The target is a bacterial DUF4160 domain-containing protein.

Target sequence: MPEVCSFYGIKIVFYYRDHLPPHFHAIYGDDEATILIDDLALDDGWLPRRALRLVLEWAAIHQPELAQVWELARAQEPLGRIDPLE

Starting binder sequence: MFIEMKFDETGFSLEFEKGDLYAFVFAYKDKGRFRVLFVLDGKVKKFVTGLSLSEALEVIREAIESVSDEDLKEAIREFRRRFEEAVLRQ

The two are predicted to dock like this:
């Protein structure tokens, strides 16, 4: 499960050949949420509110890179890294 | 009900929580221009970049108008006033 970024104890991961719509997973301790890339919205799962805020802030900044990484993951190509939230 | 406003070197933020209602507003300065982010109930409602101060204040005003909860409206109004004051003091 490739990790493309981490910040403040949050890991951002993609699954290869995952189903539409484009999304990523945010992991914080034992909590996990699925975030829709196009909508910038929580889809499934749960995060503490502060972690969710940090994830959505980060995703809004990096939405184009997230869309690119999604296509790479669908194609089973190397994903690279995205810059963390400062 | 929880309301927190923070002003630091990276920007100005509001976090609001009342029951199941959850929101945050961020106003950031990036390379001399402003960005505004508004999140409501797990969804980004606004993310606008390249703004002047007056444009950023207008985006925040639009967020106020888009909200029905009076406590959240007032929290965003207060955030807007303090954001403007802090920027003009610089």
């Amino acid at each position: 499960m490739p990790e493309v970024c981490s910040f403040y104890g949050i890991k951002i991961v993609f699954y290869y050949r995952d189903h539409l719509p484009p999304h990523f997973h945010a992991i914080y301790g034992d909590d996990e949420a699925t975030i829709l890339i196009d909508d910038l919205a929580l889809d499934d799962g749960w995060l503490p509110r502060r972690a969710l805020r940090l994830v959505l802030e980060w995703a809004a900044i990096h939405q184009p890179e997230l869309a690119q990484v999604w296509e790479l993951a669908r194609a089973q190509e190397p994903l690279g890294r995205i810059d963390p939230l400062e | 009900m929880f309301i927190e406003m923070k002003f630091d070197e990276t920007g100005f933020s509001l976090e609001f929580e009342k029951g199941d209602l959850y929101a945050f507003v961020f106003a950031y300065k990036d390379k001399g221009r402003f960005r505004v982010l508004f999140v409501l109930d797990g969804k980004v409602k606004k993310f606008v970049t390249g703004l002047s101060l007056s444009e950023a204040l207008e985006v925040i005003r639009e967020a106020i108008e888009s909200v029905s909860d009076e406590d959240l409206k007032e929290a965003i109004r207060e955030f807007r006033r303090r954001f403007e004051e802090a920027v003009l003091r610089q």

All structures and binding outcomes here are predictions, with no experimental measurements behind them.

## Variant 1: positions 4 and 61

Computationally, the binder carrying E to K at position 4 and R to Q at position 61 binds comparably to the parent, meaning the best design so far, here the starting one. Position 4 is on the binder's first strand and position 61 on its first helix. Neither keeps a contact with the target before or after, which probably explains why reversing one charge and removing another matters so little. Neither change is kept.

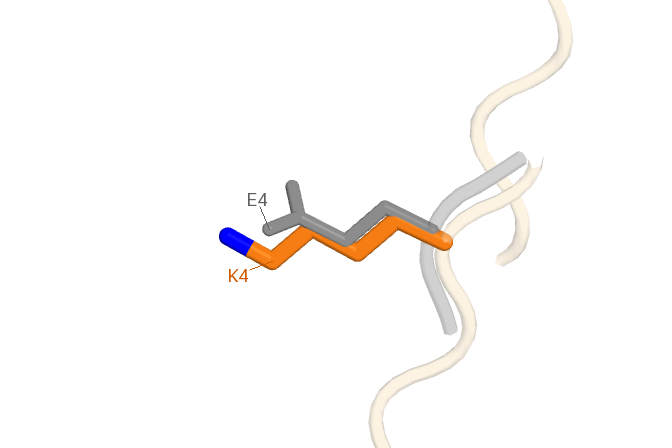
E to K at binder position 4, with the old side chain gray and the new one orange; target residues, blue in these close-ups, are too distant to appear here. These views use one predicted model apiece and draw its polar contacts as dashes; the text goes by what most predictions agree on, which may be fewer bonds.

## Variant 2: position 22

Y to R at position 22 versus the parent: a large predicted advantage to the parent, so the tyrosine stays. From the third strand, Y22 lies against target R49 and hydrogen-bonds to its backbone. With arginine there, the binder cannot be placed reliably on the target. The likely trouble is that an aromatic ring, a good surface for an arginine to rest on, has given way to a positive charge beside an already positive patch.

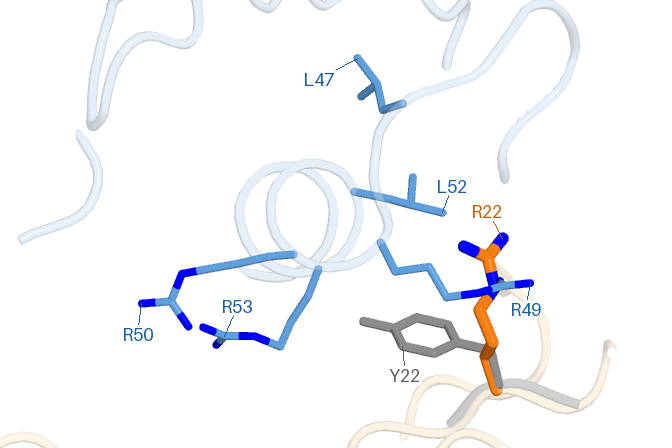
Y to R at position 22, with the variant laid onto the parent's pose near target L47, R49, R50, L52 and R53.

## Variant 3: positions 24 and 47

The variant with F to V at position 24 and F to Y at position 47 is expected to lose a great deal of affinity, and is dropped. In the parent, F24 on the third strand rests against target R53, while F47 on the fifth covers target A60 and I61. The variant has no trustworthy pose to inspect. Valine would remove a broad flat face, and tyrosine would bring a hydroxyl to a nonpolar patch, so either could be responsible.

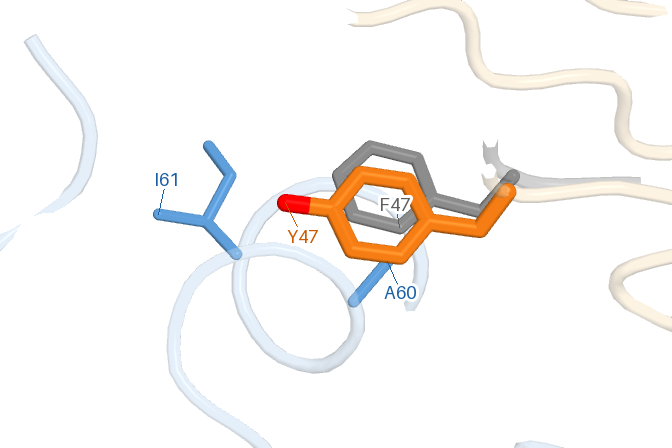
F to Y at position 47, beside target A60 and I61.

## Variant 4: positions 43 and 54

With K to R at position 43 and S to E at position 54, the binder is computed to bind about as well as the parent. On the fifth strand, arginine leans on target A41 just as lysine does, suggesting that either long side chain will serve. Position 54, on the first helix, engages the target in neither form. The parent stays.

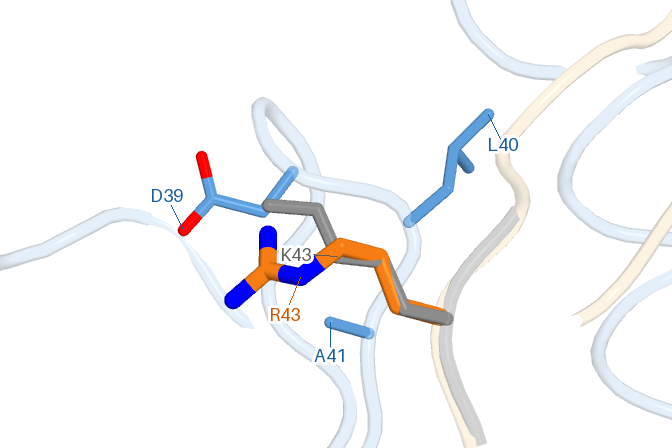
K to R at position 43, beside target D39, L40 and A41.

## Variant 5: positions 3 and 84

I to R at position 3 and E to V at position 84, set against the parent: a tie in predicted binding. These are substantial chemical swaps, on the first strand and second helix respectively, but neither the old nor the new residues make a lasting contact with the target. They are not carried forward.

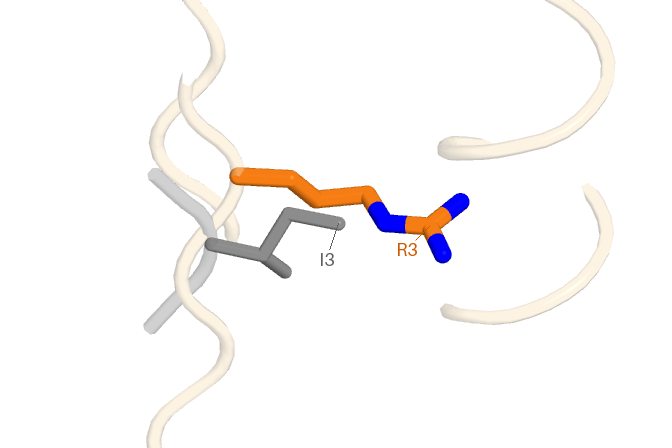
I to R at position 3, with no target residue near enough to draw.

## Variant 6: positions 24 and 44

Changing F to Y at position 24 and V to L at position 44 is predicted to cost affinity, so the parent stands. Its F24 meets target R53, and its V44, on the fifth strand, both touches target L40 and shares a backbone hydrogen bond with it. The variant's placement is uncertain. Leucine is bulkier and less inclined to form strands than valine, which might disturb that pairing, but the added hydroxyl at position 24 could equally be at fault.

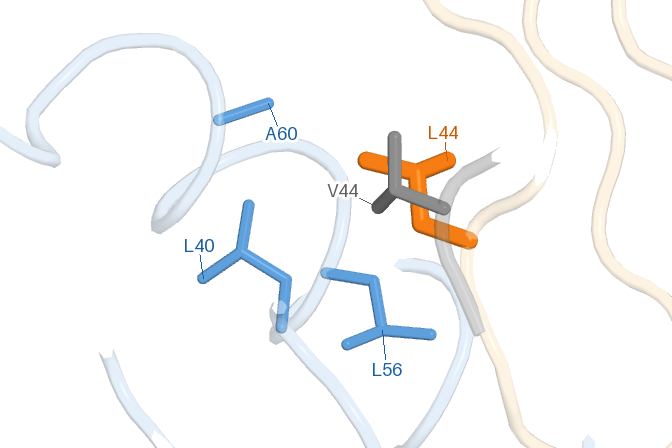
V to L at position 44, near target L40, L56 and A60.

## Variant 7: positions 24 and 37

In the calculations, the binder carrying F to Q at position 24 and L to M at position 37 binds far less favorably than the parent, and is set aside. The parent's F24 lies against target R53, and L37, on the fourth strand, against target E57. Both replacements are more flexible, and no dependable pose emerges. Three variants replacing F24 have now lost ground, which suggests that the plain ring matters, although each carries a second change.

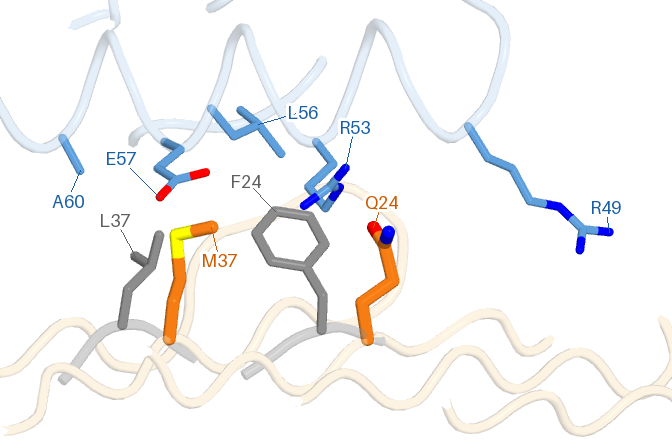
L to M at position 37 and F to Q at position 24, with target R49, R53, L56, E57 and A60.

## Variant 8: position 89

R to A at position 89 versus the parent: predicted binding is level, and the change is not kept. This residue, at the end of the second helix, has no stable target partner in either form. Elsewhere, binder V44 picks up a contact with target L56, with no evident benefit.

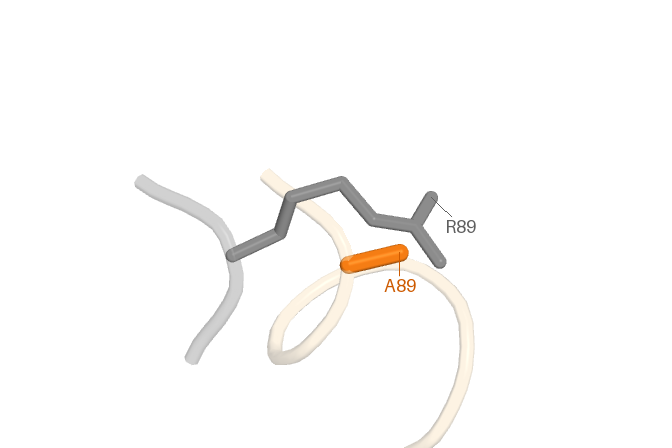
R to A at position 89, with no target residue within drawing distance.

## Variant 9: position 68

The variant with S to E at position 68 is expected to keep the parent's affinity. Neither serine nor glutamate at this loop position holds on to the target, so the new charge presumably has little to act on. The parent remains as it is.

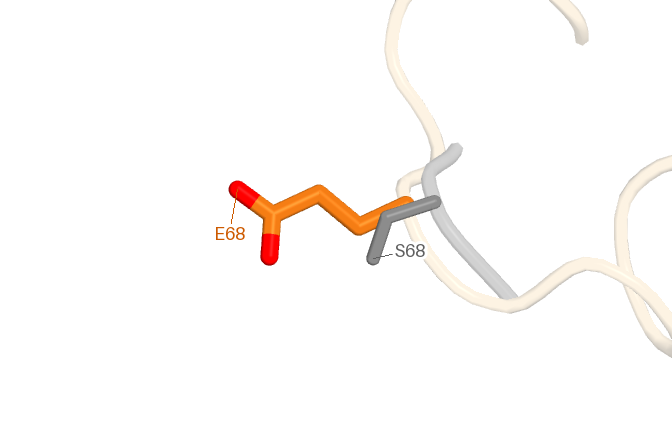
S to E at position 68, with no target residue close enough to show.

## Variant 10: positions 17 and 47

Computationally, the binder carrying E to D at position 17 and F to M at position 47 binds much less favorably than the parent, and is discarded. On the second strand, E17 lies along target R49 and forms a salt bridge with it, while F47 covers target A60 and I61. The variant has no convincing pose. Aspartate keeps the charge but shortens the reach, and methionine gives up the ring, so two separate footholds may be weakened at once. Their effects cannot be told apart here.

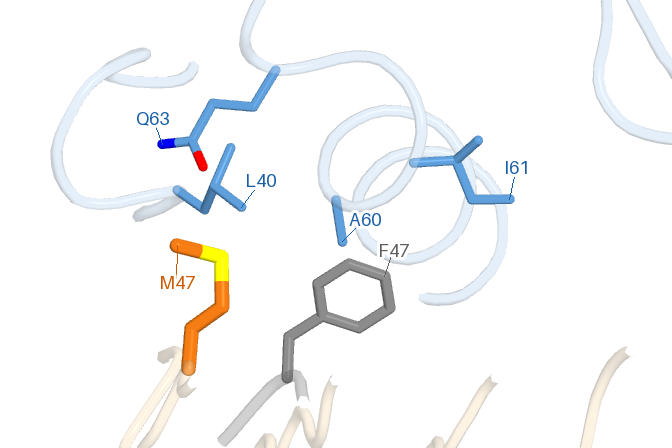
F to M at position 47, near target L40, A60, I61 and Q63.

## Variant 11: positions 11 and 47

G to R at position 11 and F to M at position 47 versus the parent: a large predicted advantage to the variant, which becomes the parent. Where glycine on the second strand has no regular partner, R11 lies against target I61 and forms a salt bridge with target E86. Arginine suits such a spot, with a hydrocarbon stem for the isoleucine and a charged tip for the acid. M47 keeps the contact with target A60 but trades I61 for D39 and L40.

The whole binder shifts. Its E15 now meets target R53 in a salt bridge, and its F24 reaches target E57. In exchange, binder L37 leaves target E57, binder K43 leaves target A41, and binder G42 loses its backbone hydrogen bond to target L42. Since M47 also appears in the much poorer variant 10, it is tempting to credit R11, but that variant alters position 17 too, and neither change is tested alone.

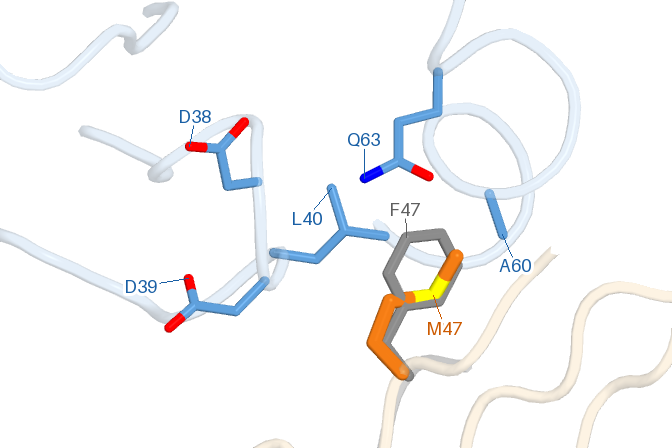
F to M at position 47, with the earlier binder laid onto the new pose near target D38, D39, L40, A60 and Q63.

## Variant 12: positions 61 and 76

The variant with R to Q at position 61 and I to M at position 76 is predicted to gain affinity, and both changes are carried forward. They sit on the binder's first and second helices, with no persistent target contact before or after, so the contacts do not explain the gain. Q61 also appears in the neutral variant 1, but with a different companion change and parent, so the credit remains unassigned.

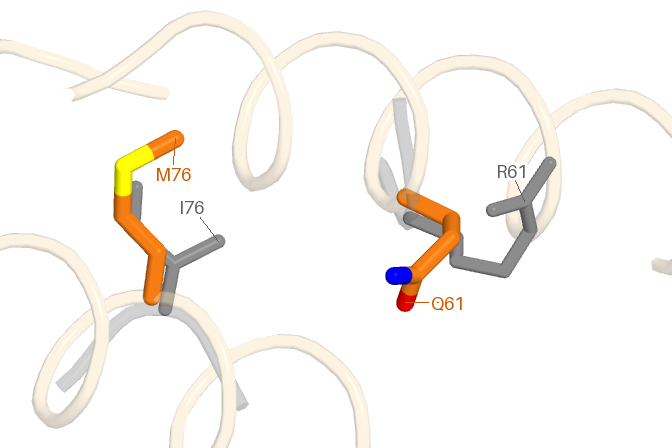
R to Q at position 61 and I to M at position 76, with no target residue near enough to draw.

## Variant 13: position 39

As modelled, the binder carrying V to L at position 39 binds more favorably than the parent, and replaces it. Valine on the fourth strand touches target L56. Leucine keeps that contact and extends to target R53, against which binder Y22 now settles too. This change stands alone, so the gain belongs to it. Probably the extra carbon fills space between the target's leucine and the nonpolar stem of its arginine.

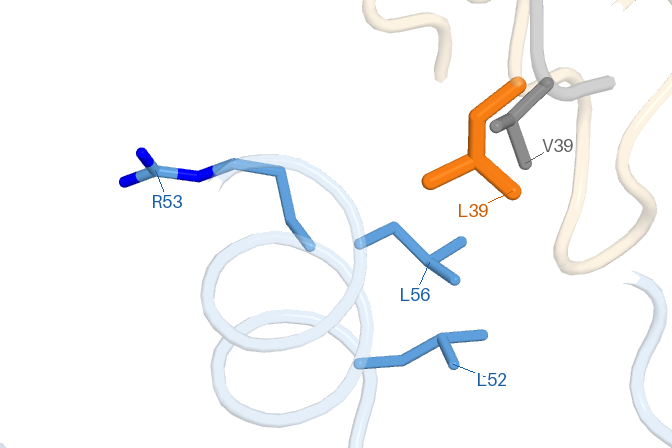
V to L at position 39, beside target L52, R53 and L56.

## Variant 14: positions 15 and 37

E to I at position 15 and L to V at position 37, compared with the parent: the predicted advantage goes heavily to the parent, which stays. On the second strand, I15 touches target R53 but cannot replace glutamate's salt bridge. L37 rests on target L56 in this parent, whereas the shorter valine only grazes target A60.

The pose moves, taking binder Y22 off target R49 and R53, and binder F24 off R53. New contacts form, from binder F2 to target R49 and from binder R11 to target E57 and L85, but they apparently fail to make up for the lost aromatic packing and charge pairing. Either change could drive this.

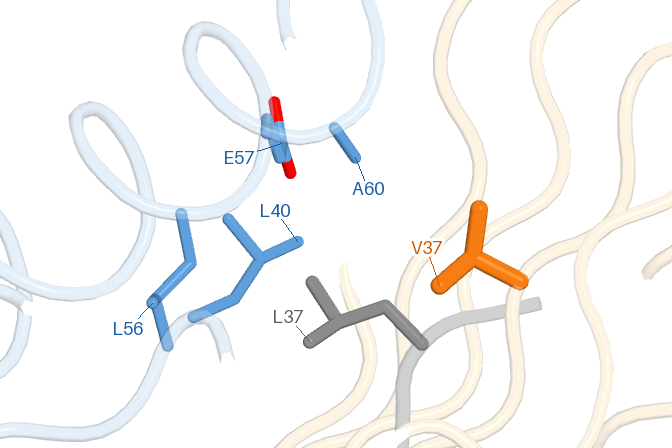
L to V at position 37, near target L40, L56, E57 and A60.

## Variant 15: positions 15 and 20

The variant with E to A at position 15 and D to E at position 20 is expected to lose affinity, and is not kept. Alanine gives up the salt bridge to target R53. In a binder loop, D20 has a backbone hydrogen bond with target R49 that E20 does not maintain, and binder V44 also loses touch with target L56. Both variants lacking E15 fare worse, consistent with a useful salt bridge, though neither isolates it.

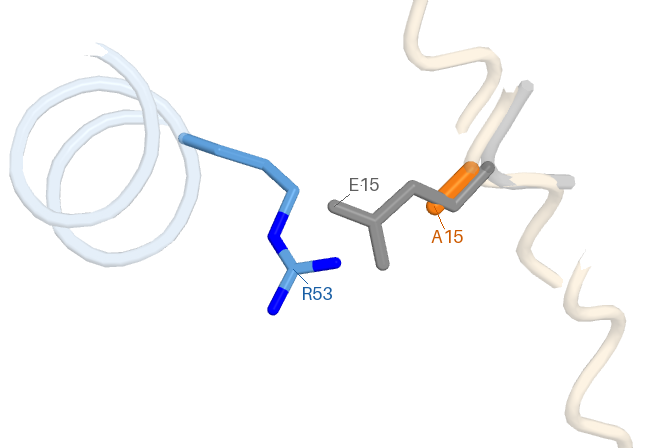
E to A at position 15, beside target R53.

## Variant 16: position 17

Computationally, the binder carrying E to S at position 17 binds comparably to the parent, which is retained. Glutamate forms a salt bridge with target R49, while serine only brushes it. That bridge seems dispensable in this parent, perhaps because binder D20 and Y22 still hold R49. This also cautions against blaming variant 10 simply on the shorter reach of aspartate.

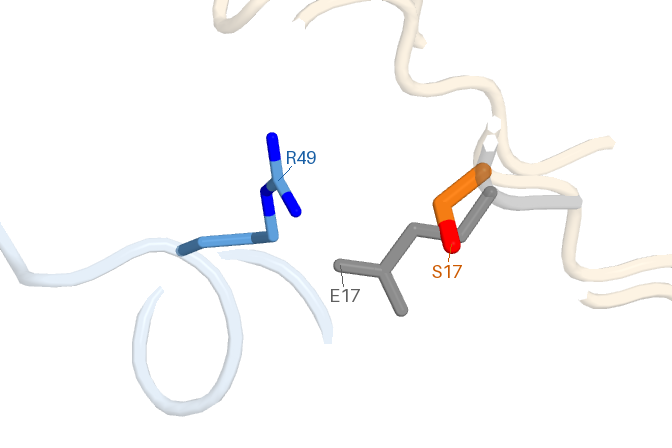
E to S at position 17, beside target R49.

## The resulting design

The best design overall is variant 13: MFIEMKFDETRFSLEFEKGDLYAFVFAYKDKGRFRVLFLLDGKVKKMVTGLSLSEALEVIQEAIESVSDEDLKEAMREFRRRFEEAVLRQ

It carries G to R at position 11, V to L at position 39, F to M at position 47, R to Q at position 61 and I to M at position 76. It is predicted to bind far better than the starting design, and its interface is modelled with confidence.

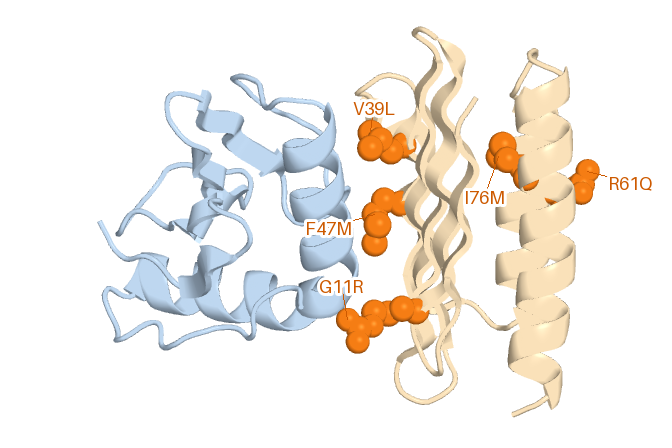
The whole final complex, with the target pale blue, the binder pale orange and the side chains that differ from the start as orange spheres.

## What this target wants

The predictions favor a sheet that lays aromatic and aliphatic side chains along the target's helical surface from R49 to I61. Binder Y22 covers target R49 and R53, F24 covers R53 and E57, and F26 and Y28, both untested, continue toward I61. Leucines at binder positions 37 and 39 meet target L56, while V44 and M47 gather around target L40. The cleanest evidence supports tyrosine over arginine at position 22 and leucine over valine at position 39.

Around this core, the favored design pairs charges: binder R11 with target E86 and binder E15 with target R53, both supported only by paired changes. Binder D20 hydrogen-bonds with target R49, and the untested R35 with the backbone of target A60 and I61. Position 17 tolerates serine in place of its acid.

The predictions argue against a positive charge at position 22 and, less directly, against replacing F24, shortening L37 or removing the acid at position 15. Changes away from the interface mostly leave predicted binding where it is, with the pair at binder positions 61 and 76 an unexplained exception.